# Shaping a minibinder against a bacterial GAF domain

The surface to be covered is a stretch of two helices, with neighboring loops and a bit of strand, on a GAF domain-containing protein from a Bacteroidota bacterium. The binder is a helical miniprotein of 94 residues. All structures and binding effects here come from computation, and none has been measured.

Target sequence: MSEFTGDLLESLDLQLLETDVKTMLDSEKNLEEVLNEILSWIEYRSRNNILSSILLYNNETTQLFVGAAPSLPERYSNAISGNKAGPAAGSCGTAAFNRKQVIVEDIATDPLWKDYKSYALVEGLHSCWSTPIFNTKGELLGTFALYYTEARKPTDHDLELIEEIVEVTASAIETREKDFKNMVKL

Starting binder: GLSPKDESLYRDVEQKMQFMEVYLANAFKQHGGGEEVAEEMEKFEKKSEEFMKEIREILEDEELSDEEKQERIEEKMEEKFEEVDKIYRKIRAL

Predicted complex (target, then binder):
Amino acid sequence: MSEFTGDLLESLDLQLLETDVKTMLDSEKNLEEVLNEILSWIEYRSRNNILSSILLYNNETTQLFVGAAPSLPERYSNAISGNKAGPAAGSCGTAAFNRKQVIVEDIATDPLWKDYKSYALVEGLHSCWSTPIFNTKGELLGTFALYYTEARKPTDHDLELIEEIVEVTASAIETREKDFKNMVKL
Amino acid sequence: GLSPKDESLYRDVEQKMQFMEVYLANAFKQHGGGEEVAEEMEKFEKKSEEFMKEIREILEDEELSDEEKQERIEEKMEEKFEEVDKIYRKIRAL
């Protein structure tokens, strides 16, 4: 823990994660199981105490449903699951709406969280970076979000690892299309 | 008690221990591990209070510099990560 001001996602060997996920997909584990493994692994292996979520997108209703959020408080996860994407709908809802990464360095002051910040701040969540997940056709599948207990912006290294995590996640979702449709209520 | 810096470090360690418990619980739920692994996980969780007492003792030691405190805590955390990895490997081997 000697680098508390550097990369948030330090010390992750994503090759290990990719191998583990491939093994699970080969063994017929369902999508929910795979998504929870991805996030539990990231949270455990990171030197910083991050919390994470993968939300899955219903392209007919524009709703985002929690696919996995192993360490987020259940009351927070319940409050956000099923909400619609929109132009100022927190980090995840806005990332889905814009089809672009949303970096909220400080939830307490960011206008995208004006209507939502009380849910996060009461749980000690102070920053949130959300990245859209696309399939190979460029269609939105969901969002991958990182939360932290202090205001924080990503480094270039954080962004590189986020991209790799999103790629692994997209592959898992595409491999389990039936599970995905059930989880987003299609 | 602890200085603001030391209290922050204590809370960081405490939260990482909780993540280790979540990580193992998720792995066990998904992959199983039988009665032997369940006993190891229970022992890991029960030792968490003793571990946090050891962390507090390091932080309260007035003869240690901030650098020495951090080095000792990192050493103990490395031992904990190895313990978690051993349990995880047993879960995945089954």
């Amino acid at each position: 823990m000697s680098e508390f001001t550097g990369d948030l996602l330090e010390s992750l060997d994503l090759q290990l994660l990719e191998t583990d996920v491939k093994t699970m997909l080969d063994s017929e584990k369902n999508l929910e199981e795979v998504l929870n493994e991805i996030l539990s692994w990231i949270e455990y292996r990171s030197r910083n105490n991050i919390l994470s979520s993968i939300l899955l997108y219903n392209n007919e209703t524009t709703q985002l449903f929690v696919g996995a959020a192993p360490s987020l408080p259940e009351r927070y996860s319940n409050a956000i699951s099923g909400n619609k994407a929109g132009p100022a709908a927190g980090s995840c809802g806005t990332a889905a709406f814009n089809r672009k990464q949303v970096i909220v360095e400080d939830i307490a002051t960011d206008p995208l969280w004006k209507d939502y910040k009380s849910y996060a701040l009461v749980e000690g969540l102070h920053s949130c970076w959300s990245t859209p997940i696309f399939n190979t056709k460029g269609e939105l599948l969901g969002t991958f979000a990182l939360y932290y207990t202090e205001a924080r912006k990503p480094t270039d290294h954080d962004l590189e690892l986020i991209e790799e995590i999103v790629e692994v996640t997209a592959s898992a979702i595409e491999t389990r299309e039936k599970d995905f449709k059930n989880m987003v209520k299609l | 008690g602890l200085s603001p810096k030391d209290e922050s470090l204590y809370r960081d360690v405490e939260q990482k221990m909780q993540f280790m418990e979540v990580y193992l619980a998720n792995a066990f739920k998904q992959h199983g591990g039988g009665e032997e692994v369940a006993e190891e996980m229970e022992k890991f969780e029960k030792k968490s209070e003793e571990f946090m007492k050891e962390i507090r003792e390091i932080l309260e030691d007035e003869e240690l510099s901030d650098e020495e405190k951090q080095e000792r805590i990192e050493e103990k955390m490395e031992e904990k990560f190895e313990e978690v990895d051993k349990i995880y490997r047993k879960i995945r081997a089954l």

The starting binder, which has no reliably modelled position on the target, is the first current lead. Mutated residues always belong to the binder, and the partners they touch belong to the target.

## 1. L9A/D12T/F19Y

Leu9, Asp12 and Phe19 lie in helix 1, with no dependable contacts yet. What happens if the first shrinks, the second loses its charge and the third gains a hydroxyl?

Result: Predicted affinity is lower. The placement stays uncertain, so contacts offer no explanation.

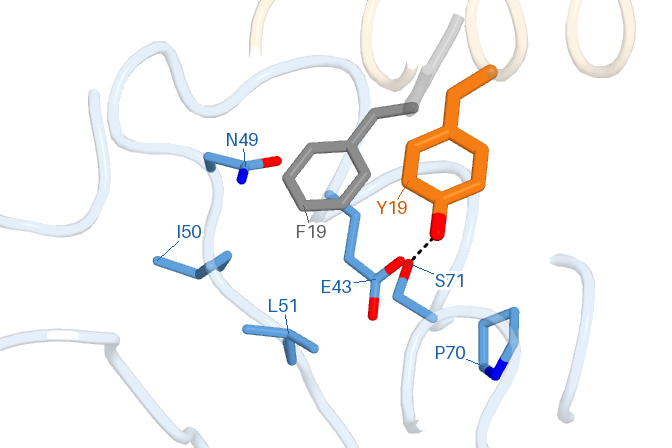
F19Y near target Glu43, Asn49, Ile50 and Leu51, with the old side chain gray, the new one orange and target residues blue. Throughout, dashed lines are the polar contacts of just the one model drawn; some don't hold up in repeat predictions, and the text doesn't count them.

## 2. Y23Q

Tyr23, also in helix 1, has no assigned partner. What does trading its ring for a flexible amide do?

Result: The design scores below the current lead, again with no trustworthy pose to interpret.

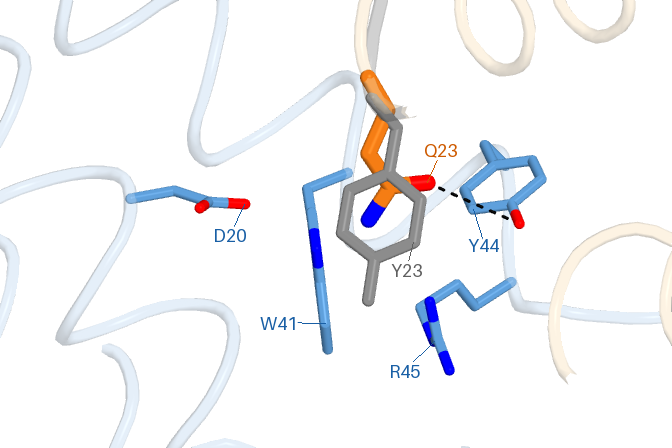
Y23Q near target Trp41, Tyr44 and Arg45, with the old binder laid onto the new pose.

## 3. N26V

Asn26 is a polar helix 1 residue with no established contacts. How does a small, branched hydrocarbon fare here?

Result: Predicted affinity is far higher, and this becomes the current lead. The binder now has a well-defined pose, with Val26 against target Asn36 and Ser40. Valine probably suits a close approach to that helix because, unlike an amide, it costs little to bury.

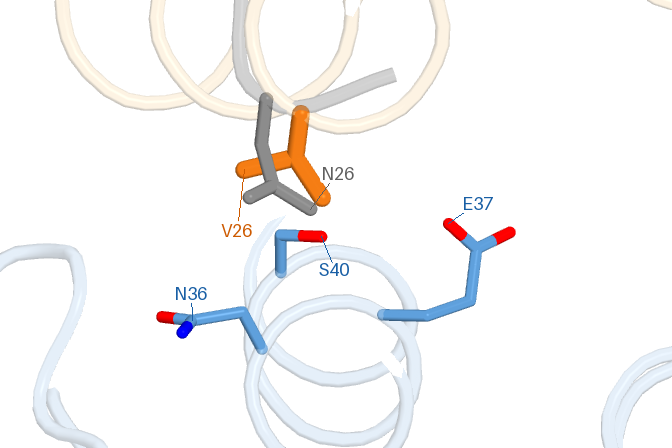
N26V beside target Asn36, Glu37 and Ser40.

## 4. F81V

Phe81, in helix 3, rests on target Tyr44. Can valine do the same job?

Result: The mutation is computed to be unfavorable. Position 81 makes a backbone hydrogen bond to Tyr44 but no longer packs against it, suggesting that valine is too short.

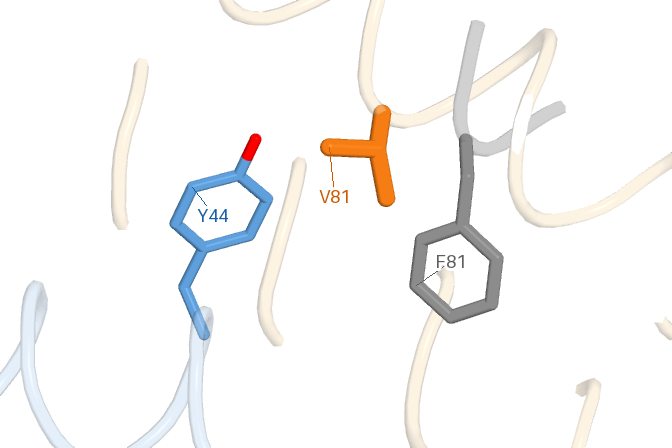
F81V beside target Tyr44.

## 5. Q18L/M20S/Y23Q

In helix 1, Gln18 grazes target Ser71 and Met20 leans on Tyr44. Tyr23 lies against Trp41 and Tyr44 and hydrogen-bonds to Arg45. What follows if position 18 turns nonpolar and the other two become smaller and more polar?

Result: The design comes out far behind in the prediction and loses its defined pose. Stripping packing from the target's aromatic rings is a likely cause, though no one mutation can be blamed.

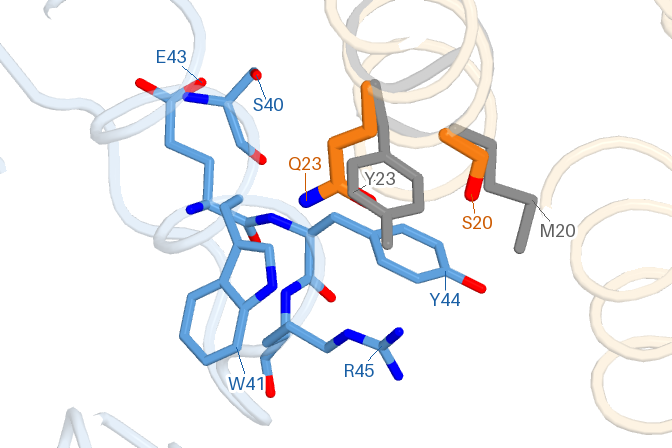
Y23Q and M20S near target Trp41, Tyr44 and Arg45, with the variant laid onto the earlier design's pose.

## 6. Y23L

Is leucine a substitute for Tyr23, with its contacts to target Trp41, Tyr44 and Arg45?

Result: The swap is predicted to be very harmful, and the pose becomes uncertain. Hydrophobicity alone seems insufficient: like glutamine, leucine lacks tyrosine's flat ring and the hydroxyl at its tip.

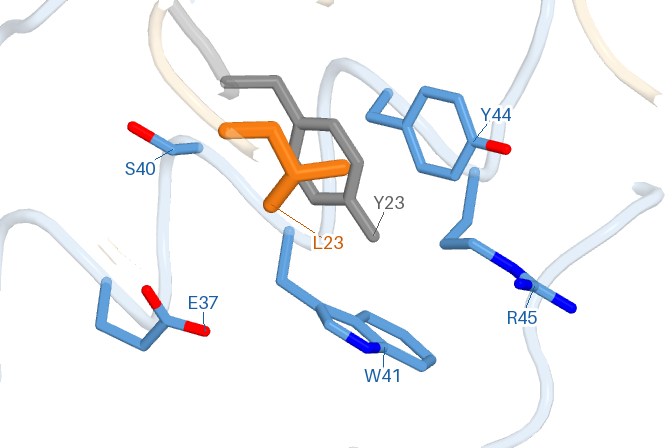
Y23L near target Trp41, Tyr44 and Arg45.

## 7. F81L

Leucine reaches farther than valine. How does it compare with Phe81 as a partner for target Tyr44?

Result: It scores below the current lead, even though Leu81 does pack against Tyr44. With both aliphatic replacements behind, the broad aromatic face probably matters.

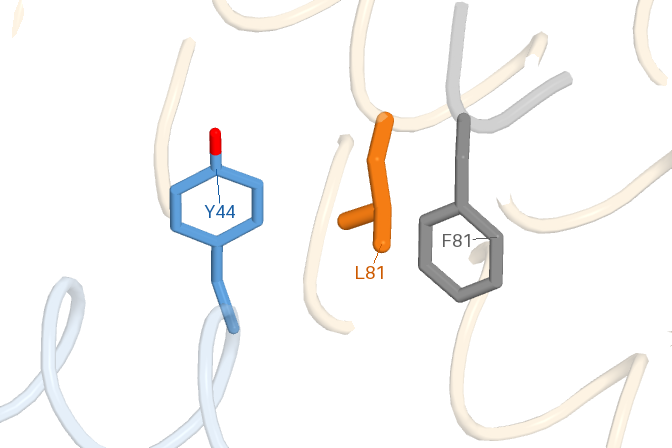
F81L beside target Tyr44.

## 8. Q30V

Gln30, in helix 1, touches target Met24 and Glu33, with backbone-mediated hydrogen bonds to Lys29 and Glu33. What does a compact nonpolar residue do here?

Result: The design comes out ahead in the prediction and takes the lead. Val30 keeps the backbone bond to Lys29 and nestles against Lys29 and Glu33, while binder His31 now meets Met24. A snug fit against the carbon portions of these charged residues may outweigh the lost hydrogen bond.

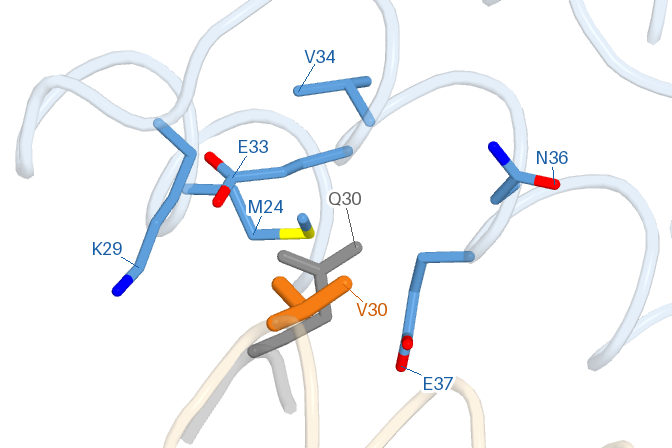
Q30V near target Met24, Lys29 and Glu33.

## 9. H31F

His31, in helix 1, sits against target Met24. What changes with a larger, nonpolar ring?

Result: Predicted affinity is higher, and Phe31 is carried forward. It contacts both Met24 and Glu37. Methionine's polarizable side chain is a good partner for a phenyl ring, which plausibly explains the gain.

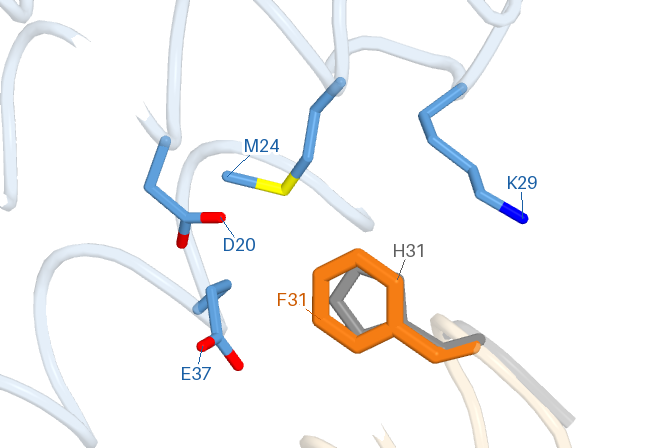
H31F near target Met24 and Glu37.

## 10. S8K

Ser8, early in helix 1, has no lasting contact with the target. What does a long, positive side chain bring?

Result: The mutation is predicted to be harmless but no improvement, so it is not kept. Lys8 forms a salt bridge with target Glu150. At the interface rim, water probably competes well enough to cancel the benefit.

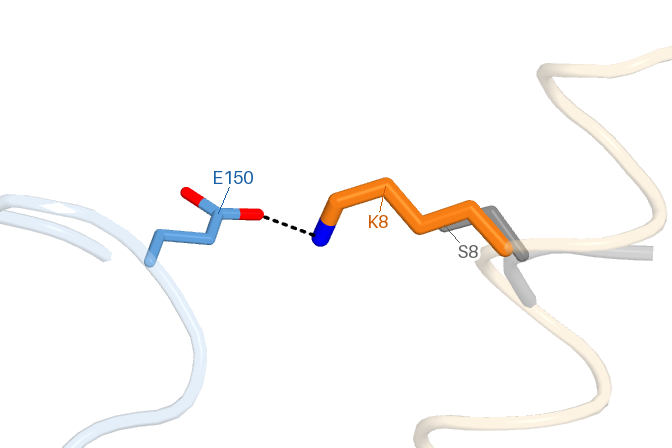
S8K beside target Glu150.

## 11. Y23F/E78D/F81L

Tyr23 touches target Trp41 and Tyr44 and bonds to Arg45. In helix 3, Glu78 pairs with Arg47, while Phe81 now contacts both Tyr44 and Arg47. How do three conservative swaps add up?

Result: The design scores far below the current lead. Asp78 keeps the salt bridge, but Phe23 loses the Arg45 bond and Leu81 touches only Tyr44. F81L was already unfavorable alone; the missing hydroxyl may add to the cost, but its share is not isolated.

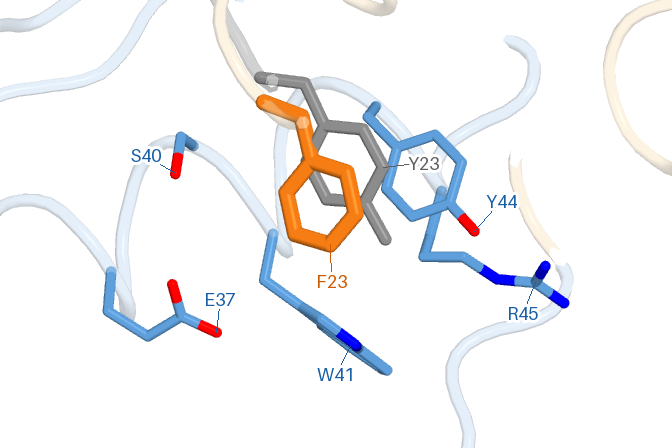
Y23F near target Trp41, Tyr44 and Arg45.

## 12. Q15L

Gln15, in helix 1, lies against Asn49 in a target loop. Does its amide matter?

Result: Predicted affinity is about the same, and the current lead stays. Leu15 also lies against Asn49, so either side chain seems to serve. The salt bridge between binder Glu78 and target Arg47 disappears without an evident net cost.

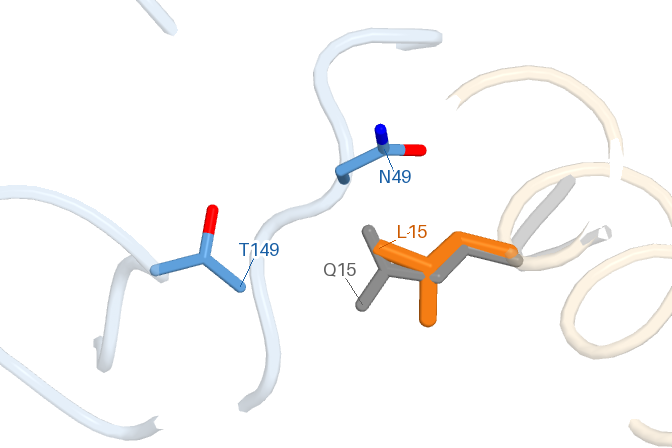
Q15L near target Asn49 and Thr149.

## 13. V84I

Val84, in helix 3, is another neighbor of target Tyr44. What difference does one more carbon make?

Result: The mutation is computed to be neutral and is left behind. Ile84 still meets Tyr44, and binder Lys16 picks up contacts with Arg47. Valine apparently supplies enough bulk already.

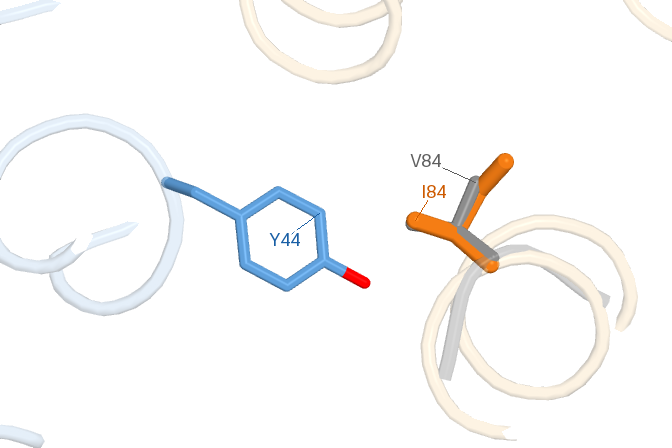
V84I beside target Tyr44.

## 14. K16T/F19I/F31R

In helix 1, Lys16 hydrogen-bonds to target Asn49. Phe19 spreads over Glu43, Asn49, Ile50, Leu51 and Ser71, and Phe31 covers Met24 and Glu37. What if the first two shrink and the third becomes charged?

Result: The combination is computed to be strongly unfavorable. Thr16 only brushes Thr5, Ile19 touches just Tyr44, and Arg31 trades its packing for a salt bridge with Asp20. Binder Asp12, Tyr23 and Glu78 also lose polar contacts. These widespread losses may explain the drop, but cannot be pinned on one mutation.

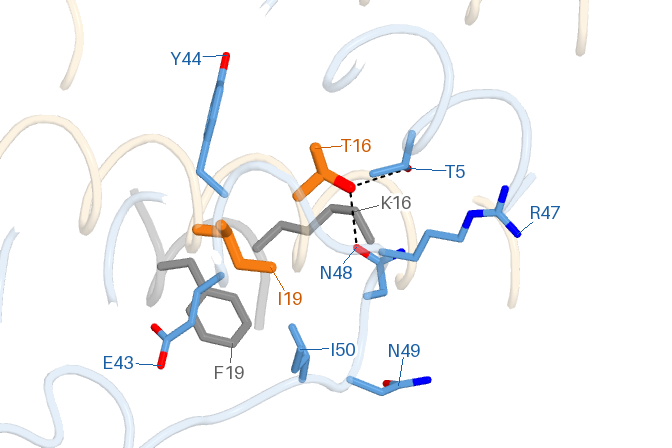
F19I and K16T near target Thr5, Tyr44, Asn49 and Ile50.

## 15. Q15L/Q18R/F19I

Gln15 touches target Asn49, Gln18 skims Ser71, and Phe19 covers the patch around Leu51. How does isoleucine at 19 fare alongside a leucine and an arginine?

Result: The design scores above the current lead and replaces it. Ile19 fits against Glu43, Tyr44, Asn49 and Leu51, while Leu15 and Arg18 keep their predecessors' contacts. Binder Asp12 gains a backbone hydrogen bond to Asn49. Since Q15L alone was neutral, Ile19's reach to Tyr44 is a plausible contributor, but it appeared in design 14 too, and the credit stays with the group.

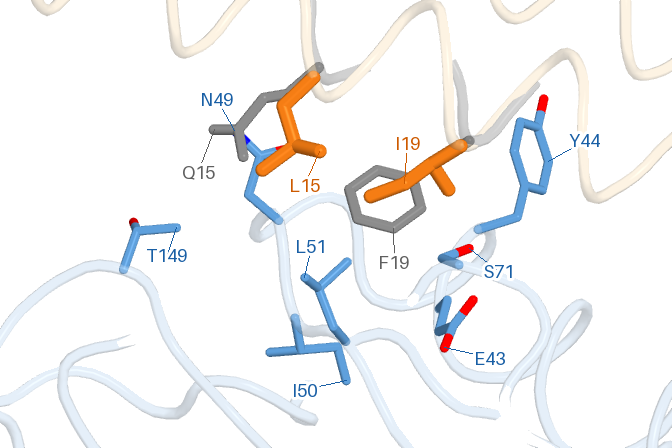
F19I and Q15L near target Glu43, Tyr44, Asn49 and Leu51.

## 16. R92E

Arg92, near the end of helix 3, forms a salt bridge with target Asp20. What does reversing its charge do?

Result: Predicted affinity is far lower. Glu92 finds no stable partner, and binder Ile19 loses touch with Tyr44, Asn49 and Leu51. Repulsion from Asp20 and nearby Glu37 may shift the whole binder.

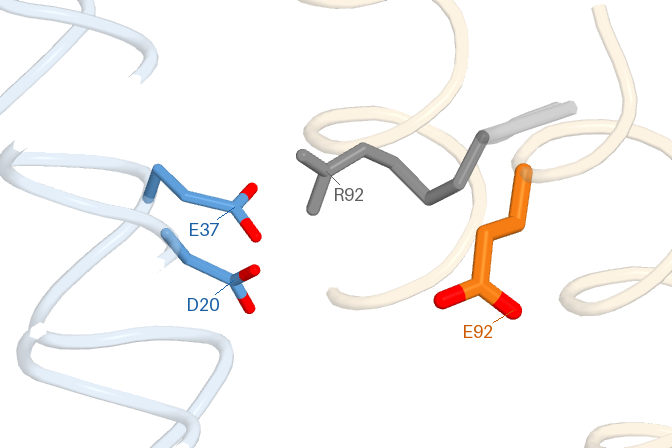
R92E near target Asp20 and Glu37.

## 17. V30T/K43E/F81Y

Val30 meets target Lys29 and Glu33, and Phe81 meets Tyr44 and Arg47. Binder Lys43, in helix 2, has no persistent partner. What comes of two added hydroxyls and a charge reversal?

Result: The design comes out about level in the prediction and is not adopted. Thr30 keeps Lys29 but loses Glu33, Tyr81 preserves the ring's contacts, and binder Glu43 stays unengaged. Binder Arg92 gains a salt bridge to Glu37. The swaps may each be tolerated, or their effects may cancel.

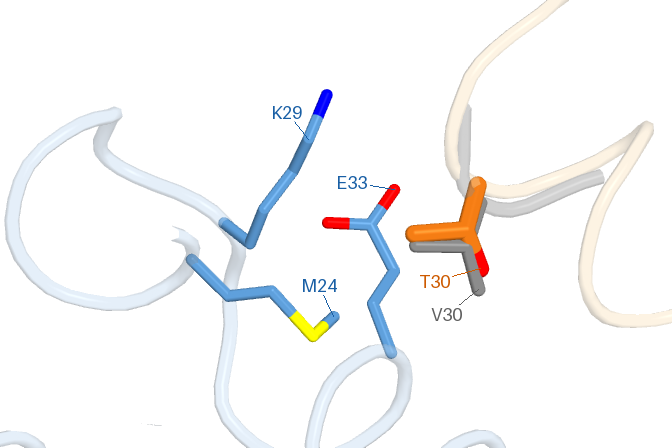
V30T near target Met24, Lys29 and Glu33.

## The best design

Design 15, carrying Q15L/Q18R/F19I/N26V/Q30V/H31F, is the best overall. Its predicted affinity is far higher than that of the start, and its interface is modelled with confidence.

Final binder: GLSPKDESLYRDVELKMRIMEVYLAVAFKVFGGGEEVAEEMEKFEKKSEEFMKEIREILEDEELSDEEKQERIEEKMEEKFEEVDKIYRKIRAL

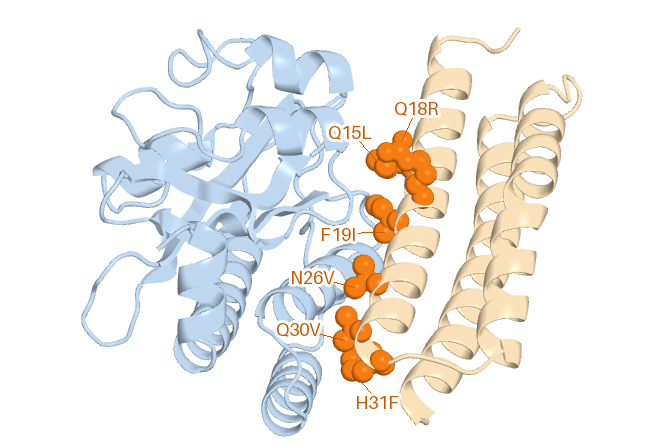
The final complex, with the target pale blue, the binder pale orange and side chains that differ from the start as orange spheres.

## What this target wants

The predictions favor surrounding target Tyr44 with binder Ile19, Met20, Tyr23, Phe81 and Val84, with Asp85 adding a hydrogen bond. Position 23 does best as tyrosine, which also reaches Trp41 and Arg45, and position 81 prefers an aromatic ring. Along helix 1, they favor compact nonpolar residues at 26, against target Asn36 and Ser40, and at 30, against Lys29 and Glu33, followed by phenylalanine at 31 over Met24. Position 92 does best with a positive charge facing Asp20.

The changes to avoid, by these predictions, are aliphatic or amide replacements at 23, smaller aliphatic residues at 81, an acid at 92 and a return to asparagine at 26. An extra salt bridge at the rim or more bulk at 84 is expected to add little.